Q: The target is a PqqD family protein from an Ilumatobacteraceae bacterium, with this sequence: MTAERRLPATMPRKRDQVMVAEFDTELVVLVPEHRQAHHLDDGLSLVLDSCDGETPTAQIVTEVTDGTGETVRDVERWLAGSIEVLHNLNMLEADAAWTSAD

The starting minibinder is: NLFRRKLEEYERVAADGSLSRKEMIRQLKAIGREAVDVLKANPNQPPEDVARLIEYQQEFDAEYGKEVYGDLTLGQRVIRNMRENGFPSNR

Co-folded model of the target and the binder:
Amino acid sequence: MTAERRLPATMPRKRDQVMVAEFDTELVVLVPEHRQAHHLDDGLSLVLDSCDGETPTAQIVTEVTDGTGETVRDVERWLAGSIEVLHNLNMLEADAAWTSAD
Amino acid sequence: NLFRRKLEEYERVAADGSLSRKEMIRQLKAIGREAVDVLKANPNQPPEDVARLIEYQQEFDAEYGKEVYGDLTLGQRVIRNMRENGFPSNR
Repeated sequence: MTAERRLPATMPRKRDQVMVAEFDTELVVLVPEHRQAHHLDDGLSLVLDSCDGETPTAQIVTEVTDGTGETVRDVERWLAGSIEVLHNLNMLEADAAWTSAD
Repeated sequence: NLFRRKLEEYERVAADGSLSRKEMIRQLKAIGREAVDVLKANPNQPPEDVARLIEYQQEFDAEYGKEVYGDLTLGQRVIRNMRENGFPSNR
């Protein structure tokens, strides 16, 4: 059984060792353990750029809903899913709340 | 190696003292995009070359970012694109 993804209260923190550069609205990311670059679409790029370990996730949800007109529920699910993707790519510092979900 | 040749082209243009600021921005953006396209087609480039591209773009943003992006943050530009092109879960 897969538990429903939980949105953490605060954006996770990007690892300091990860190198990032913006091309248009997309990021190119180099993770030191990987042998290849990662190219992020604009949505994932927004999320990684917001991963400062301090910004409330509710603030991100509000900015996106206000700017796009999407529902809060859809934006929350998208944000939680995006954080999971970045975590699985080893771009984020470990967060006990996220990694112990379930 | 096409990716490394794009990096070398970037270096040559960045060092060209005869280019106007507007033309420098235009050419460096174009070469950077081309390098990213090569990288997307073949992600297994040497990590040191990828690091060079990232560093070049970070320097570009530090020097020209206000001229290129104005007052909009990356997130604001992405939100604008989502409004125009659709939210990712709906694309």

A: All structures and changes in binding discussed here are computed predictions, and none has been checked by experiment.

Q: The first round swaps the binder's valine 50 to phenylalanine, in helix 3. What happens?

A: The result is a poorer predicted binder than its parent. Val50 rests against the target's Leu30 and Ala37. The ring keeps Leu30 but trades Ala37 for Met19 and Val28, while the binder's Ala51 and Glu55 lose Met19 and its Ile54 loses Val28. The extra bulk probably displaces neighbors that already cover this patch.

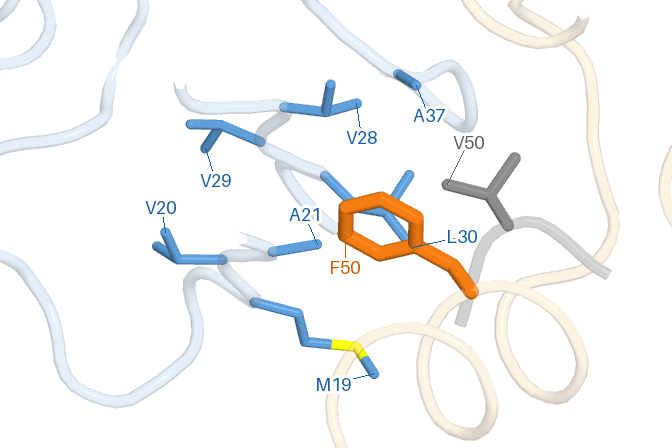
Valine 50 to phenylalanine, with the old side chain gray, the new one orange and target residues, including Met19, Val28, Leu30 and Ala37, blue. The close-ups each come from a single predicted structure, whose polar contacts are dashed; the text goes by what most predictions agree on, which may be fewer bonds.

Q: What about valine 50 to threonine?

A: Predicted binding is about the same, so the parent stays. Threonine still meets the target's Leu30, though not Ala37. It is branched like valine and close in size, which suggests that size matters more here than a fully nonpolar surface.

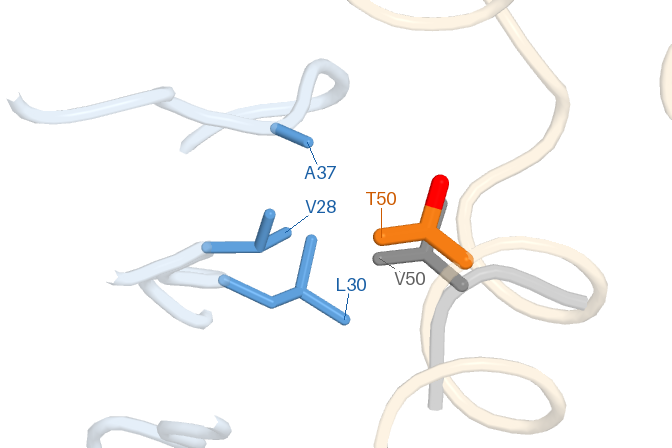
Valine 50 to threonine, beside the target's Val28, Leu30 and Ala37.

Q: And proline 43 to alanine, in a loop, with valine 78 to isoleucine, in helix 4?

A: The pair is an equally good predicted binder, more or less, and is not kept. Pro43 lies against the target's Gln36 and forms a backbone hydrogen bond with Ala37, which alanine only grazes. Ile78 retains valine's contacts with the target's Thr25, Asp42 and Leu46 and adds Ser45. A loss and a gain may cancel, or neither may matter much.

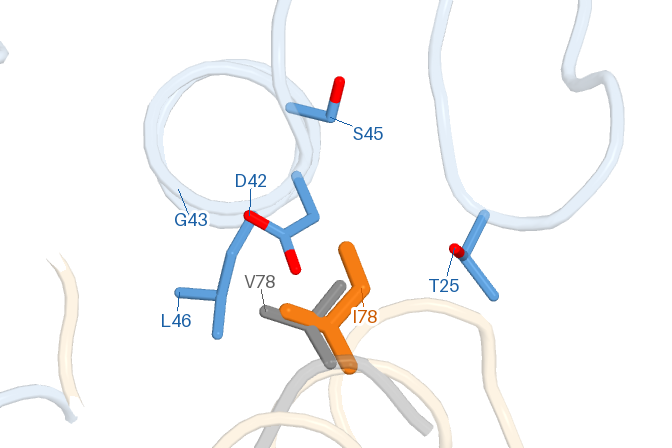
Valine 78 to isoleucine, with the target's Thr25, Asp42, Ser45 and Leu46.

Q: How does glutamate 55 to tyrosine fare, in helix 3?

A: It makes no real difference to predicted binding. Glu55 touches the target's Met19, whereas tyrosine finds no lasting partner. Elsewhere, the binder's Tyr69 leaves the target's Glu22, and its Arg91 loses a salt bridge to Asp42. These contacts appear dispensable in this setting.

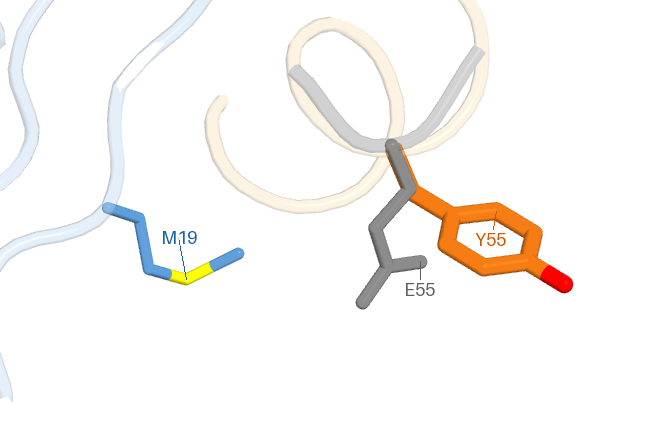
Glutamate 55 to tyrosine, near the target's Met19.

Q: Suppose valine 50 to tryptophan comes with isoleucine 54 to valine, also in helix 3.

A: That gives a poorer predicted binder. Trp50 adds the target's Val28 to Leu30 and Ala37. But where Ile54 spans Met19, Val20, Ala21 and Val28 on the target's strands, the shorter valine reaches only Met19. The binder's Ala51 and Glu55 again come away from Met19. Crowding at 50, thinner packing at 54 or both could be responsible.

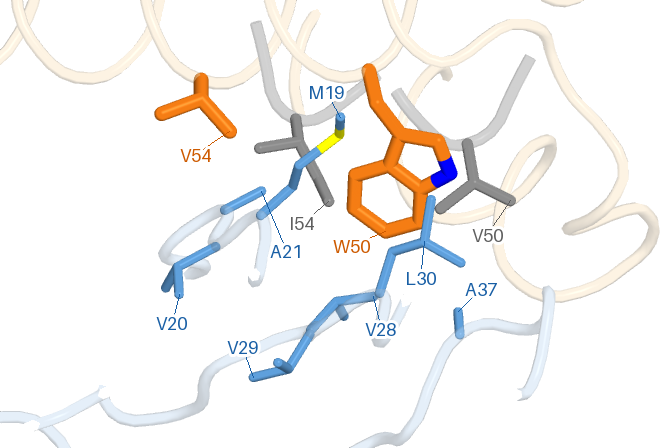
Valine 50 to tryptophan and isoleucine 54 to valine, against the target's Met19, Val20, Ala21, Val28, Leu30 and Ala37.

Q: What does arginine 77 to histidine do, in helix 4?

A: It makes the design a poorer predicted binder. Arg77 forms a salt bridge with the target's Glu22, while histidine merely brushes Thr25. Being shorter and mostly uncharged, histidine is probably a weak substitute beside this acidic stretch.

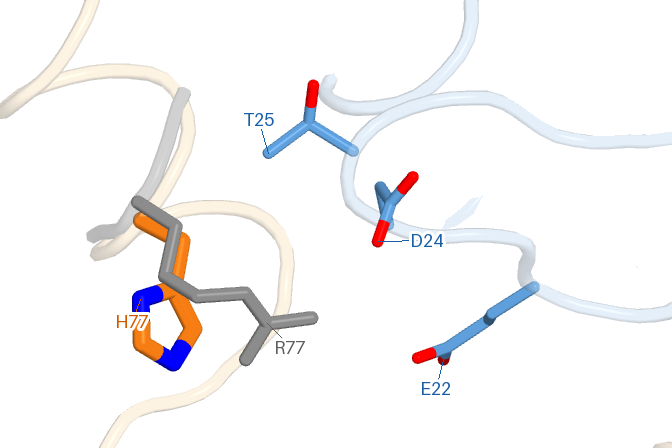
Arginine 77 to histidine, with the target's Glu22, Asp24 and Thr25.

Q: Take isoleucine 54 to tryptophan with proline 88 to phenylalanine, in the closing loop.

A: This is a far poorer predicted binder. Trp54 gains a hydrogen bond to the backbone of the target's Val20 but loses Val28. Phe88 extends proline's contact with the target's Trp78 to Val64, Glu70 and Val75. Meanwhile the binder's Arg33 loses its salt bridge to Asp24. Despite their new contacts, either ring might distort the fit, and replacing proline may loosen the loop.

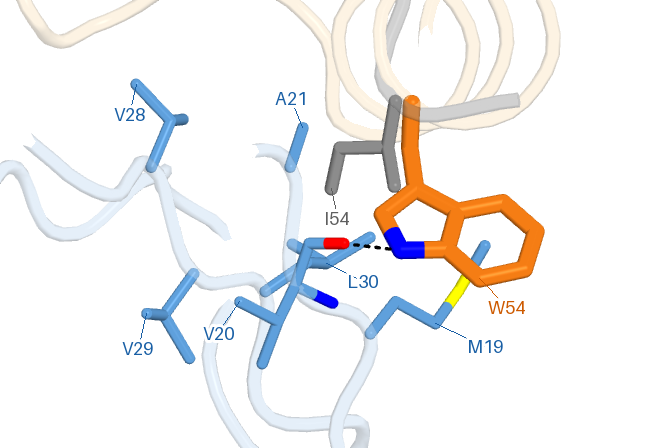
Isoleucine 54 to tryptophan, beside the target's Met19, Val20, Ala21 and Val28.

Q: What comes of glutamate 67 to aspartate, in helix 3?

A: A better predicted binder, which becomes the new parent. Neither side chain has a stable contact with the target, and the only interface change is that the binder's Tyr69 leaves the target's Glu22. The contacts don't explain the gain.

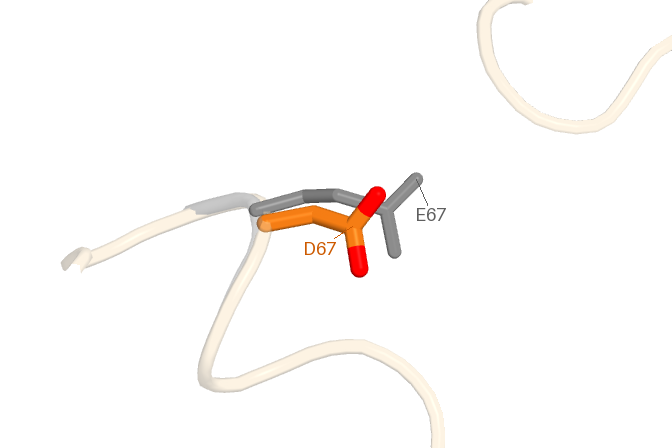
Glutamate 67 to aspartate, with no target residue close enough to be drawn.

Q: How about aspartate 61 to asparagine, in helix 3, with glutamine 76 to alanine, in helix 4?

A: Together they make a better predicted binder, and both swaps pass into the parent. Asp61 sits near the target's Glu22, negative against negative. Asparagine is similar in shape but neutral, and hydrogen bonds to Glu22's backbone. The binder's Tyr69 also gains a bond to the backbone of Asp24, and its Ile54 reaches Leu30. Position 76 has no steady target contact either way, so relief of repulsion is a plausible explanation, though neither swap is tested alone.

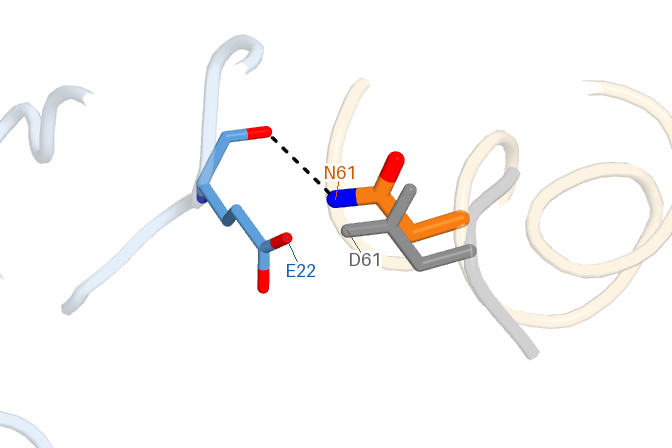
Aspartate 61 to asparagine, next to the target's Glu22.

Q: In helix 2, what about valine 36 to isoleucine with lysine 40 to glutamate?

A: The design is a much poorer predicted binder. Ile36 meets the target's Phe23 and Val28 just as valine does. Glu40 keeps lysine's contact with the target's His39 and adds a hydrogen bond to it, but the binder's Pro43 loses its backbone bond to Ala37, and Arg91 its salt bridge. A negative charge near the target's Glu26 may be unfavorable, although the larger isoleucine could also contribute.

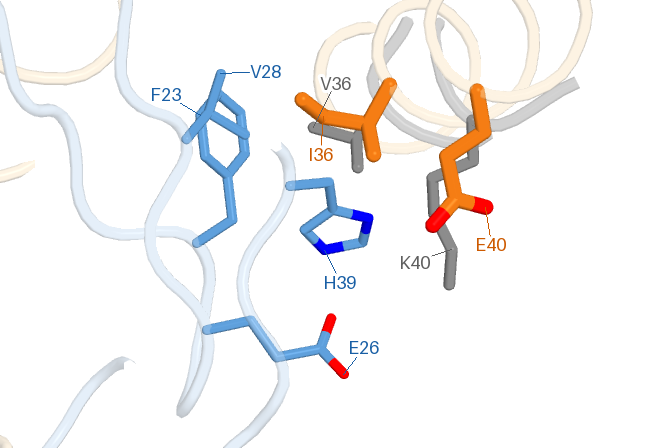
Valine 36 to isoleucine and lysine 40 to glutamate, with the target's Phe23, Glu26, Val28 and His39.

Q: And isoleucine 54 to leucine with asparagine 90 to tyrosine, in the closing loop?

A: As a predicted binder it is roughly level with the parent, which stays. Leucine keeps the target's Met19, Ala21 and Val28, exchanging Val20 and Leu30 for Phe23. Asn90 hardly reaches the target's Glu70, while tyrosine lies against Trp78 and hydrogen bonds to Ser82. Several binder contacts with Ala37 disappear, perhaps offsetting that. Position 54 seems to accept another aliphatic side chain of the same size.

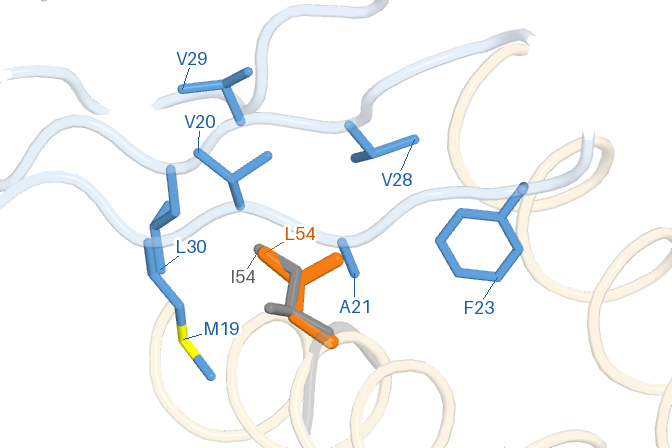
Isoleucine 54 to leucine, among the target's Met19, Val20, Ala21, Phe23, Val28 and Leu30.

Q: What follows from methionine 82 to leucine, in helix 4, with proline 88 to phenylalanine?

A: A far poorer predicted binder. Met82 nestles against the target's Thr68 and Trp78, but the shorter, branched leucine only skims Asp42 and Thr68. Phe88 keeps Trp78 and adds Glu70 and Asp74, while the binder's Asn81 and Arg91 lose their polar links to Asp42. Both designs with Phe88 fare badly, which makes it suspect, but each carries another swap.

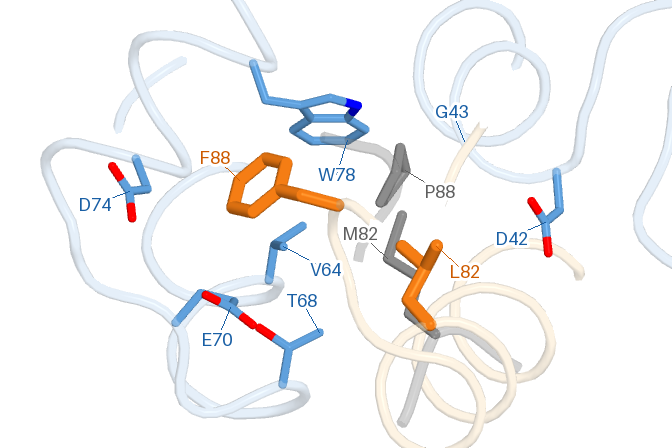
Methionine 82 to leucine and proline 88 to phenylalanine, near the target's Asp42, Thr68, Glu70, Asp74 and Trp78.

Q: Consider leucine 53 to isoleucine, in helix 3, with arginine 83 to glycine, in helix 4.

A: This too is a much poorer predicted binder. Isoleucine largely loses leucine's contact with the target's Phe23, and glycine gives up arginine's hydrogen bond to the backbone of the target's Gly67. Glycine also tends to destabilize helices, so either swap could account for the decline.

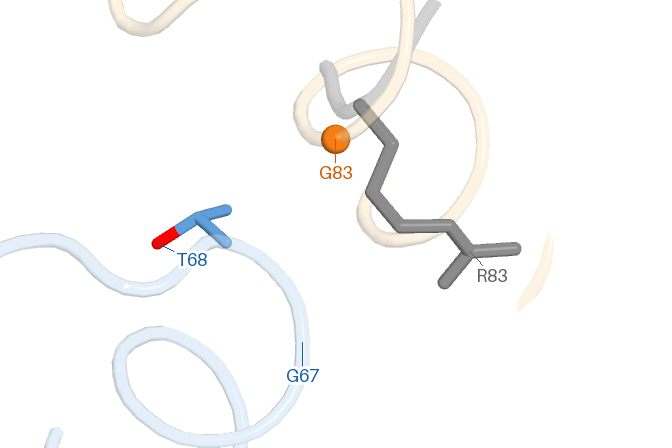
Arginine 83 to glycine, beside the target's Gly67 and Thr68.

Q: What if asparagine 61 to glutamine accompanies arginine 83 to alanine?

A: The combination is a poorer predicted binder. The longer glutamine loses the bond to the backbone of the target's Glu22, and alanine cannot replace arginine's bond to Gly67. The binder's Arg33 forms a salt bridge with Asp24, evidently not enough to compensate. Alanine suits helices, so the lost hydrogen bonds look the likelier cause, with their shares unknown.

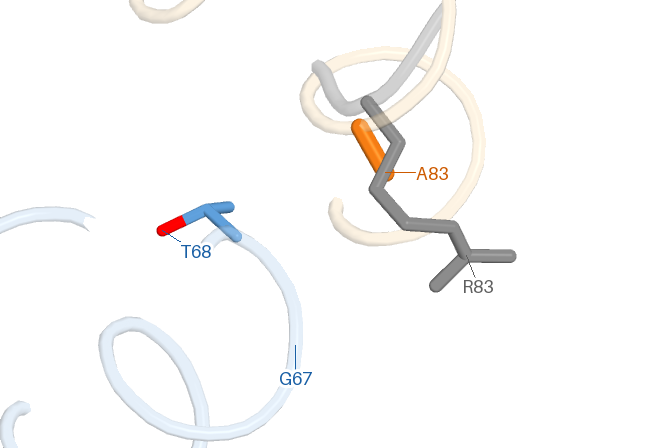
Arginine 83 to alanine, with the target's Gly67 and Thr68.

Q: How does arginine 77 to glutamine turn out?

A: It leaves a far poorer predicted binder. In the current parent, Arg77 forms salt bridges with the target's Glu22 and Asp24 and hydrogen bonds to Asp24's backbone. Neutral glutamine just rests on Thr25. The binder's Lys29 and Arg33 now pair with Asp24, but apparently cannot stand in for a positive charge at 77.

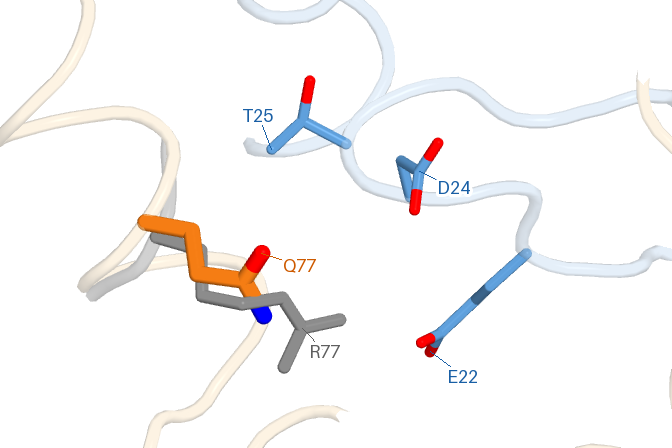
Arginine 77 to glutamine, facing the target's Glu22, Asp24 and Thr25.

Q: And leucine 74 to tyrosine, in helix 4, with arginine 91 to isoleucine, at the C-terminus?

A: The pair is a much poorer predicted binder. Tyrosine retains leucine's contacts with the target's Glu22, Thr25, Leu27 and Asp49, adding Ser45 and a bond to Thr25's backbone. Isoleucine forfeits the salt bridge to the target's Asp42, which the binder's Asn81 also leaves. That bridge vanishes harmlessly with Tyr55, so its loss may not be the whole story, and the bulkier Tyr74 could be shifting helix 4.

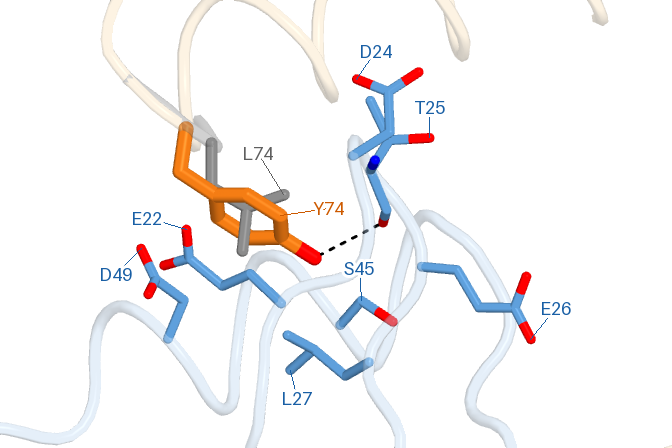
Leucine 74 to tyrosine, among the target's Glu22, Thr25, Leu27, Ser45 and Asp49.

Q: What about arginine 77 to glutamate?

A: A far poorer predicted binder results. Glutamate touches the target's Thr25, loses arginine's links to Glu22 and Asp24, and brings a negative charge toward both. Since neutral glutamine also does badly, the missing arginine interactions may matter more than any added repulsion.

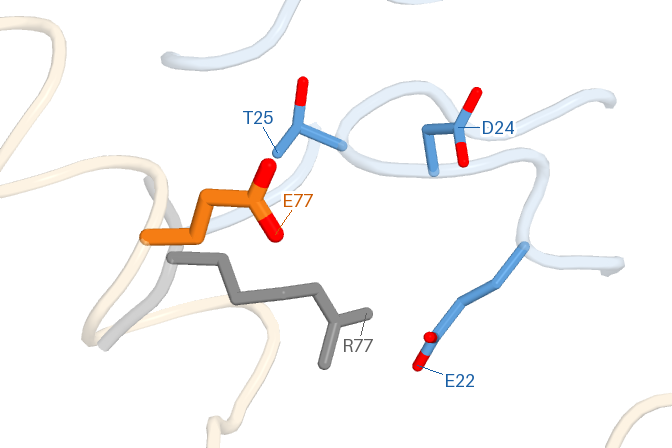
Arginine 77 to glutamate, near the target's Glu22, Asp24 and Thr25.

Q: What happens with leucine 53 to proline?

A: It is a much poorer predicted binder. Leucine's contact with the target's Phe23 is gone, and the binder's Val36 and Ala51 lose Val28 and Met19, respectively. Proline lacks the backbone hydrogen a helix needs, so it may bend helix 3 besides removing nonpolar packing.

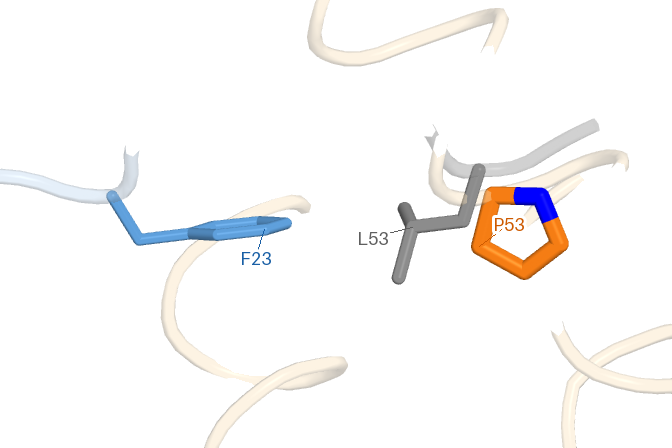
Leucine 53 to proline, beside the target's Phe23.

Q: Which design is best overall?

A: The one carrying glutamate 67 to aspartate, aspartate 61 to asparagine and glutamine 76 to alanine. It is a far better predicted binder than the start, with a confidently modeled interface. Its sequence is: NLFRRKLEEYERVAADGSLSRKEMIRQLKAIGREAVDVLKANPNQPPEDVARLIEYQQEFNAEYGKDVYGDLTLGARVIRNMRENGFPSNR

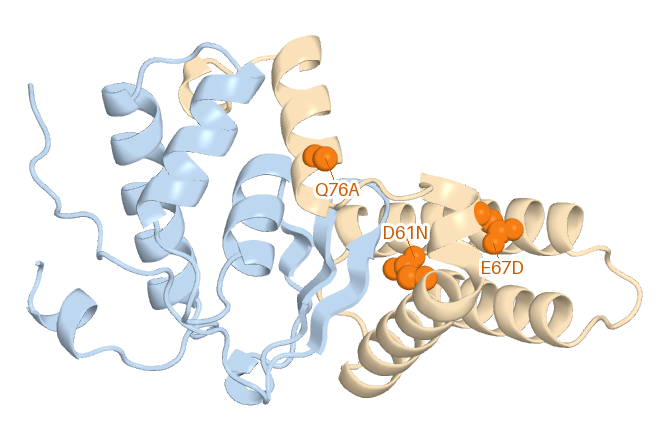
The whole final complex, with the target pale blue, the binder pale orange and side chains that differ from the start as orange spheres.

Q: So what does this target want from a binder?

A: Against the target's strands, the predictions favor modestly sized, mostly nonpolar side chains: valine or threonine at binder position 50, leucine at 53, and isoleucine or leucine at 54. Beside the target's Glu22 and Asp24, they favor arginine at 77, the clearest charge preference, and probably neutral asparagine at 61. Aspartate is preferred at 67, for reasons the contacts leave open.

The binder's Leu74, Val78, Ile79, Met82, Phe87 and Pro88 pack against the target's helices, supported by Arg83's hydrogen bond, though these positions are changed only in pairs or not at all. The predictions argue against large rings at 50, proline at 53 and losing the positive charge at 77, and more tentatively against rings at 54, 74 and 88 or acidic residues at 40 and 61. Extra contacts alone do not make a better predicted binder.